Biochemist: What is the target, and where is its site?

Structural biologist: It is the YcgL domain-containing protein M911_01360 from Gammaproteobacteria, possibly just one domain of it. The site spans several strands and neighboring loops. All structures and binding effects here come from prediction, not laboratory measurement.

Biochemist: The binder is an antibody Fv, with heavy (HC) and light (LC) chains each numbered sequentially.

Target: MQCYVYRSSRRQDTYVYLPAKDDFSNIPQALLNVFGTPEFALEFVLSPDRRLAREDPSQVLANLKNQGFHLQMPPENDRPA

Starting design: VH: QVQLVQSGAEVKKPGSSVKVSCKASGGSINDLLVSWVRQAPGQGLEWMGWIKAGLGIINYAQKFQGRVIITADESSNTAYMELNSLKSEDTAVYYCAKSLDTKKKSGRYSSNSALDIWGQGTMVTVSS VL: DIVLTQTPLSLPVSLGDQASISCRSSQSVLDSDGDYQLHWYLQKPGQSPKLLIYKASNRASGVPDRFSGSGSGTDFTLKISRVEAEDLGVYFCSQLVKNSLLTFGAGTKLELK

Which is predicted to bind more tightly, the start or a variant with HC N59R in CDR-H2?

Structural biologist: The start, which remains the working design. Neither has a reliable pose, so contacts cannot explain why the long, charged arginine does worse.

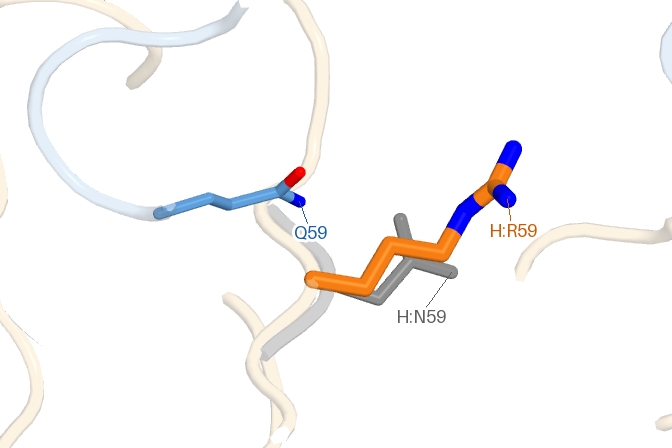
HC N59R near target Gln59, with the old binder overlaid on the new pose, the old side chain gray, the new orange and target residues blue. These views use one predicted model apiece and draw its polar contacts as dashes; the discussion ignores those that don't recur across predictions.

Biochemist: Would HC I57L, in the same loop, be expected to raise or lower binding?

Structural biologist: Neither, most likely. It only moves a branch on a hydrophobic side chain, and the pose stays uncertain. Ile57 stays.

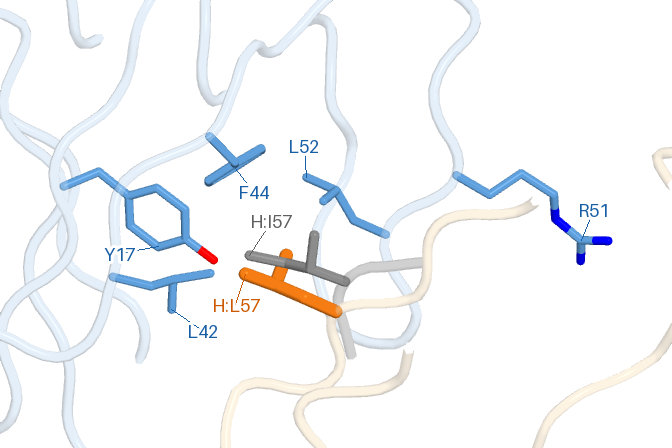
HC I57L with target Tyr17, Phe44 and Leu52.

Biochemist: Does HC Y109F, in CDR-H3, help or harm predicted binding?

Structural biologist: Neither, really. Removing the hydroxyl leaves the pose unresolved, and Tyr109 stays.

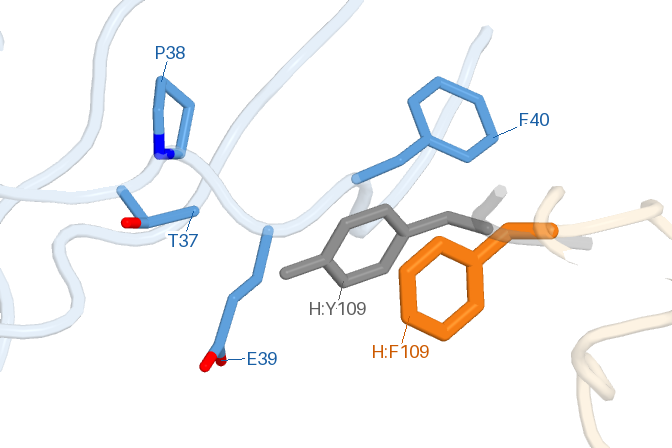
HC Y109F with target Glu39 and Phe40.

Biochemist: Where does a variant with HC G56S, I57L and N59G land?

Structural biologist: Below the working design in predicted binding, still without a dependable pose. I57L alone is neutral, so suspicion falls on moving the glycine, which could change how CDR-H2 bends.

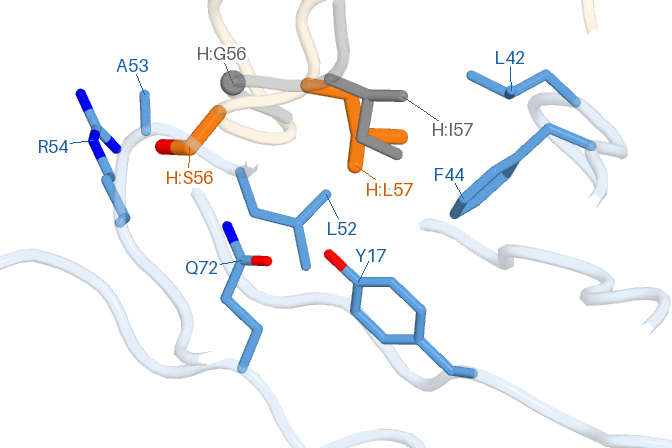
HC I57L and G56S with target Phe44, Leu52 and Ala53.

Biochemist: Compare LC K98N, in CDR-L3, with the working design. Which is predicted to bind more tightly?

Structural biologist: The variant, which becomes the working design. A credible pose emerges, with LC Asn98 against target Gln2. A shorter, neutral amide may fit there better than lysine.

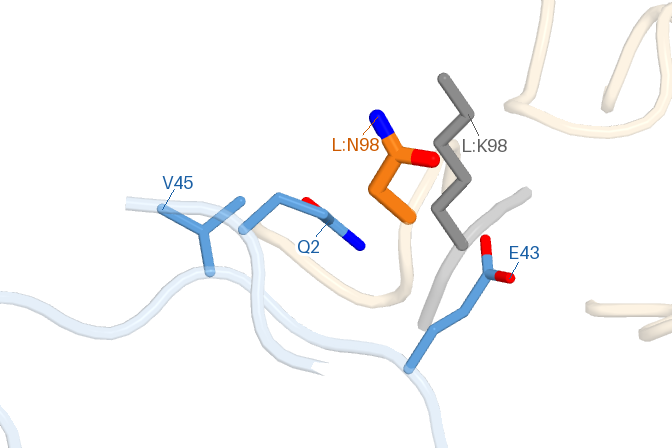
LC K98N with target Gln2, Glu43 and Val45.

Biochemist: Would LC N99S, next door, be expected to raise or lower binding?

Structural biologist: Lower it, most likely. LC Asn99 rests on target Leu42 and Phe44 and hydrogen-bonds to the Glu43 backbone. With serine the pose becomes uncertain, perhaps because it is too short to make that bond.

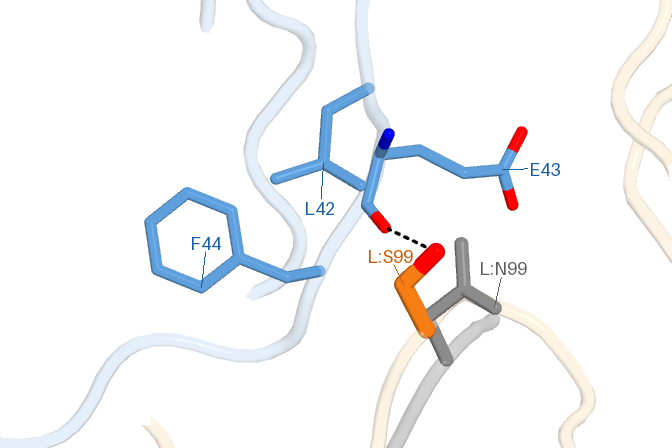
LC N99S with target Leu42, Glu43 and Phe44.

Biochemist: Does HC Y109W help or harm in the prediction?

Structural biologist: Neither, so tyrosine stays. Both residues lie against target Phe40 and make a backbone hydrogen bond to Lys21. The larger tryptophan also reaches Glu39, without evident benefit.

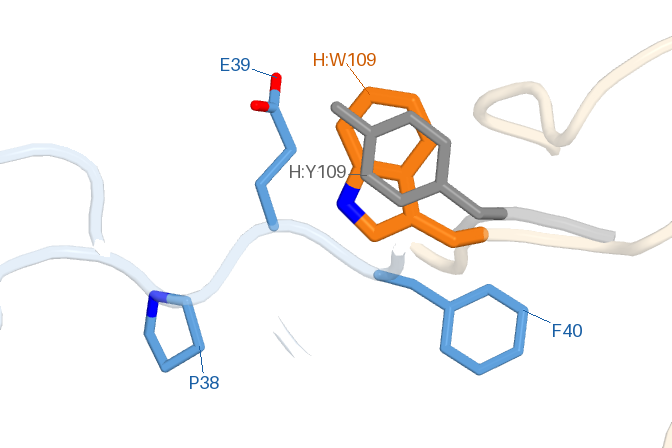
HC Y109W with target Pro38, Glu39 and Phe40.

Biochemist: Where does HC K52F and S111T with LC N99S land?

Structural biologist: Far below the working design in predicted binding. HC Lys52 in CDR-H2 touches target Leu42, HC Ser111 in CDR-H3 touches Glu43, and LC Asn99 bonds to its backbone. The variant has no trustworthy pose. N99S is unfavorable alone, but the other edits' shares are unknown.

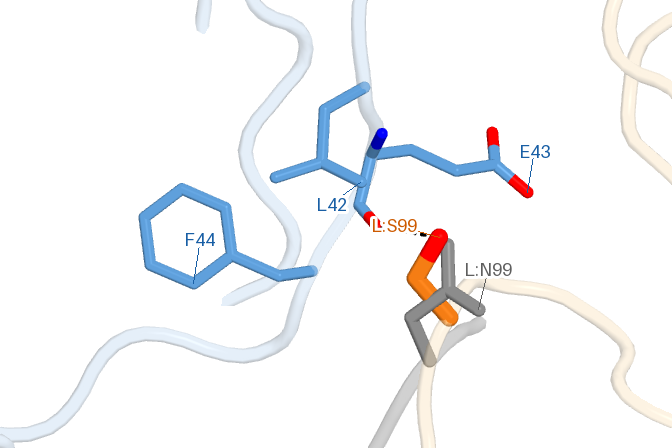
LC N99S, one of this variant's edits, with target Leu42, Glu43 and Phe44.

Biochemist: Which should bind more tightly, the working design or a variant with HC G54L, L55T and S111K?

Structural biologist: The working design, by a wide predicted margin. In CDR-H2, Gly54 makes a backbone hydrogen bond to target Tyr15, while Leu55 nestles against Val5, Tyr15 and Leu42. Replacing them, along with HC Ser111 beside target Glu43, leaves no reliable pose. Crowding or lost hydrophobic contact could contribute.

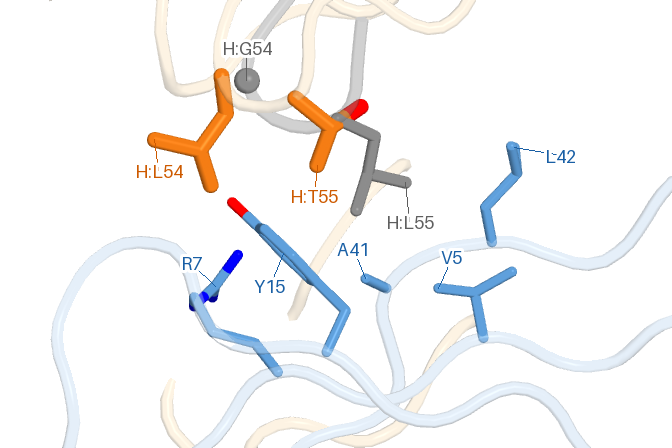
HC L55T and G54L with target Val5, Tyr15 and Leu42, the variant overlaid on the earlier pose.

Biochemist: Would HC W50V, I57A and N59Q be expected to raise or lower binding?

Structural biologist: Lower it sharply. In CDR-H2, Trp50 covers target Leu42 and Phe44, Ile57 meets Tyr17, Phe44 and Leu52, and Asn59 hydrogen-bonds to Arg50. The variant cannot be placed confidently. Shrinking both hydrophobic residues plausibly uncovers that patch, though no edit is isolated.

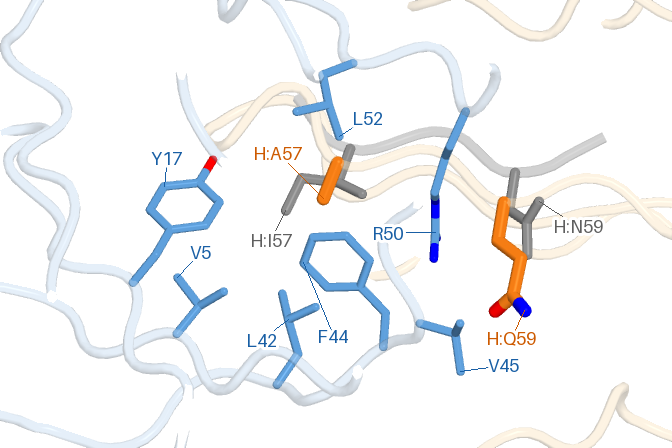
HC I57A and N59Q with target Tyr17, Phe44, Arg50 and Leu52.

Biochemist: Do HC S111I and LC S32H together help or harm predicted binding?

Structural biologist: They harm it. Both serines meet target Glu43. LC Ser32, in CDR-L1, hydrogen-bonds to it and also touches Tyr4. The bulkier replacements leave the pose doubtful, suggesting that this carboxylate prefers small polar neighbors.

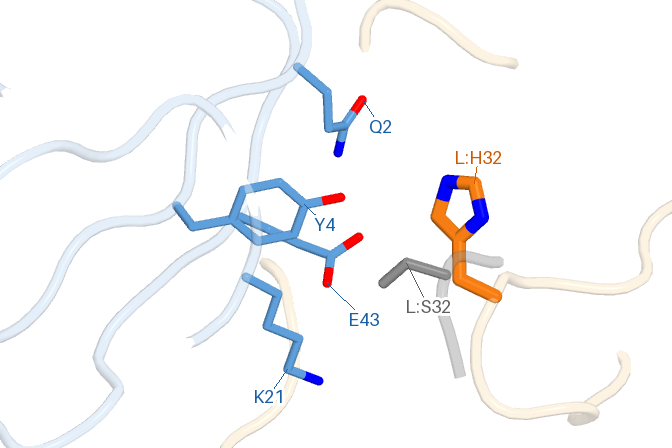
LC S32H with target Tyr4 and Glu43.

Biochemist: Where does HC L55I with K104R land?

Structural biologist: Above the working design in predicted binding, so both edits carry forward. HC Ile55 keeps leucine's contacts with target Val5, Tyr15 and Leu42 and adds a backbone hydrogen bond to Gln72. Neither residue at HC 104, in CDR-H3, contacts the target consistently. The new bond may matter, but the edits are not separated.

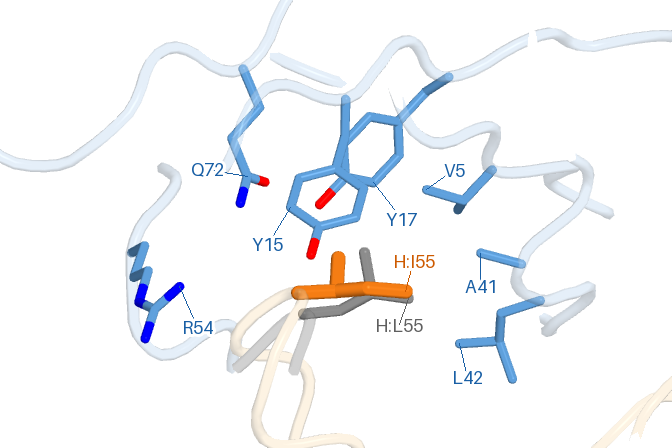
HC L55I with target Val5, Tyr15, Leu42 and Gln72.

Biochemist: Compare HC K52F and I55A plus LC S100E with the working design. Which is predicted to bind more tightly?

Structural biologist: The variant, by far, and it becomes the working design. Where HC Lys52 touches only target Leu42, phenylalanine also reaches Tyr15 and Ala41. HC Ala55 gives up Val5 and Leu42 but keeps Tyr15 and the Gln72 bond. In CDR-L3, Glu100 retains serine's contact with target Val45 and adds a salt bridge to Arg51.

Elsewhere, HC Asp31 pairs with target Arg7, LC Asp33 meets Lys21, and LC Asp31 no longer sits near the like-charged Glu43. However, HC Glu74 approaches target Asp13, and LC Asn99 leaves Phe44. Broader hydrophobic cover and better charge pairing may both contribute.

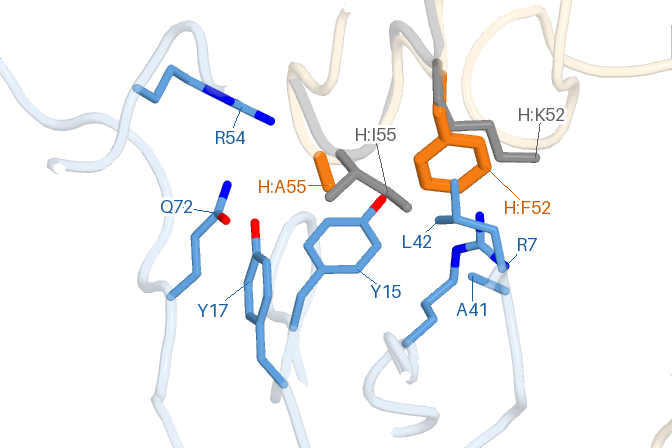
HC I55A and K52F with target Tyr15, Ala41, Leu42 and Gln72.

Biochemist: Would the reversal HC A55I be expected to raise or lower binding?

Structural biologist: Lower it greatly. Alanine's secure placement against target Tyr15 and Gln72 gives way to an uncertain pose. Since isoleucine is accommodated with HC Lys52, it may now compete with Phe52 for space around target Tyr15 and Leu42.

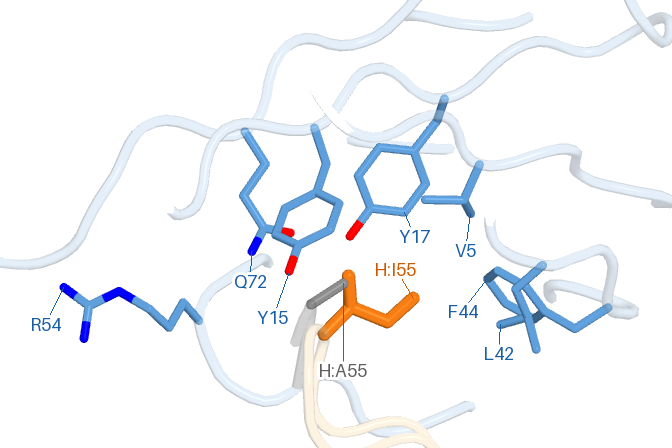
HC A55I with target Val5, Tyr15, Leu42 and Gln72.

Biochemist: Do HC Y109I and S111T with LC N99S help or harm?

Structural biologist: They harm predicted binding badly, although a pose survives. HC Ile109 only grazes target Phe40 and loses the Lys21 bond. HC Thr111 loses serine's hydrogen bond to target Glu43, and LC Ser99 touches Glu43 without bonding to its backbone. The salt bridge to target Arg7 also goes. New contacts from HC Ile57 to target Leu42 and HC Ile58 to Arg50 apparently cannot compensate.

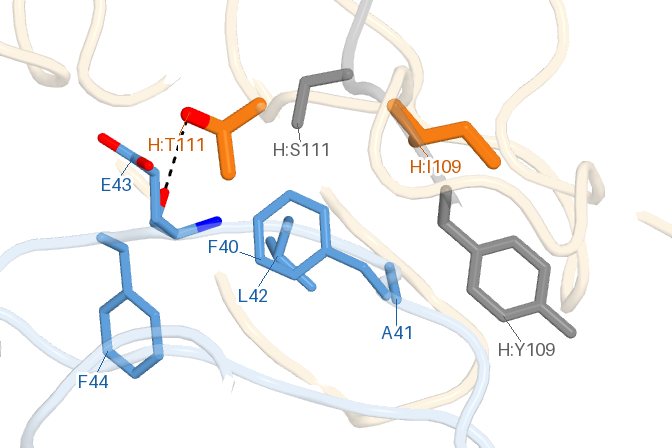
HC Y109I and S111T with target Phe40 and Glu43, the old binder overlaid on the new pose.

Biochemist: Where does HC F52G with A55I land?

Structural biologist: Far below the working design in predicted binding, with no convincing pose. Glycine removes the ring covering target Tyr15, Ala41 and Leu42, so any room it frees does not rescue isoleucine. A55I is already very damaging alone, which leaves the ring's own contribution unsettled.

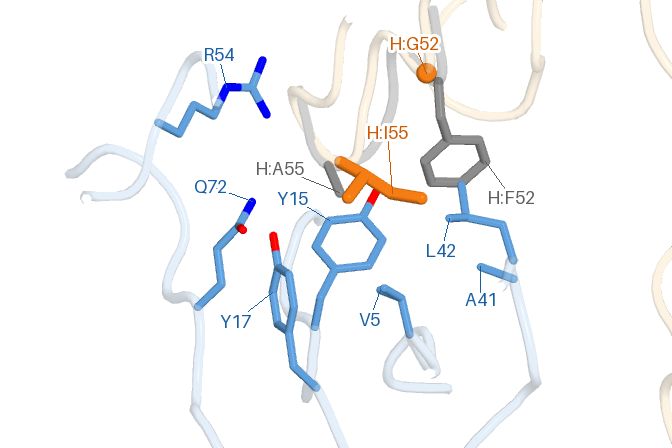
HC A55I and F52G with target Tyr15, Ala41 and Leu42.

Biochemist: Which design comes out best overall?

Structural biologist: The one with HC K52F, L55A and K104R and LC K98N and S100E. Its predicted binding is far better than the start's, with moderate confidence in the interface.

Final design: VH: QVQLVQSGAEVKKPGSSVKVSCKASGGSINDLLVSWVRQAPGQGLEWMGWIFAGAGIINYAQKFQGRVIITADESSNTAYMELNSLKSEDTAVYYCAKSLDTKRKSGRYSSNSALDIWGQGTMVTVSS VL: DIVLTQTPLSLPVSLGDQASISCRSSQSVLDSDGDYQLHWYLQKPGQSPKLLIYKASNRASGVPDRFSGSGSGTDFTLKISRVEAEDLGVYFCSQLVNNELLTFGAGTKLELK

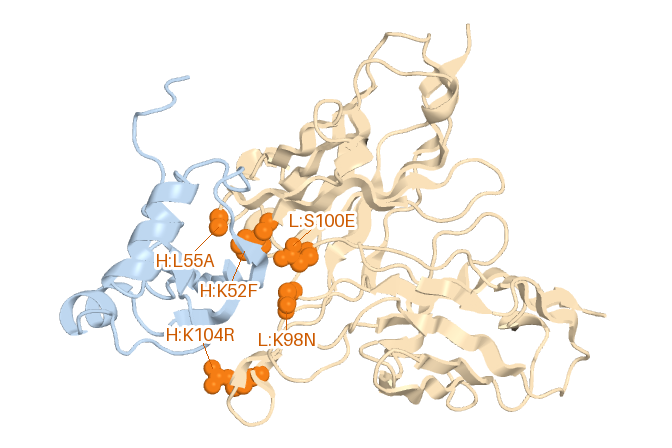
The final complex, target pale blue and binder pale orange, with side chains that differ from the start as orange spheres.

Biochemist: So what does this target want from a binder?

Structural biologist: The predictions favor hydrophobic cover from HC Trp50, Phe52 and Ile57 over target Tyr15, Tyr17, Leu42 and Phe44. Small residues at HC 54 to 56 accompany backbone hydrogen bonds to target Tyr15, Gln72 and Ala53, and an aromatic at HC 109 suits target Phe40.

Around that core, they favor serines at HC 111 and LC 32 for target Glu43, and asparagines at LC 98 and 99 for target Gln2 and the Glu43 backbone. HC Asn59 and LC Glu100 engage target Arg51, while aspartates at HC 31 and LC 33 pair with target Arg7 and Lys21.

They disfavor isoleucine at HC 55 alongside Phe52, serine at LC 99 and, in the starting design, arginine at HC 59. Combined edits also warn, less specifically, against shrinking the hydrophobic core or crowding target Glu43.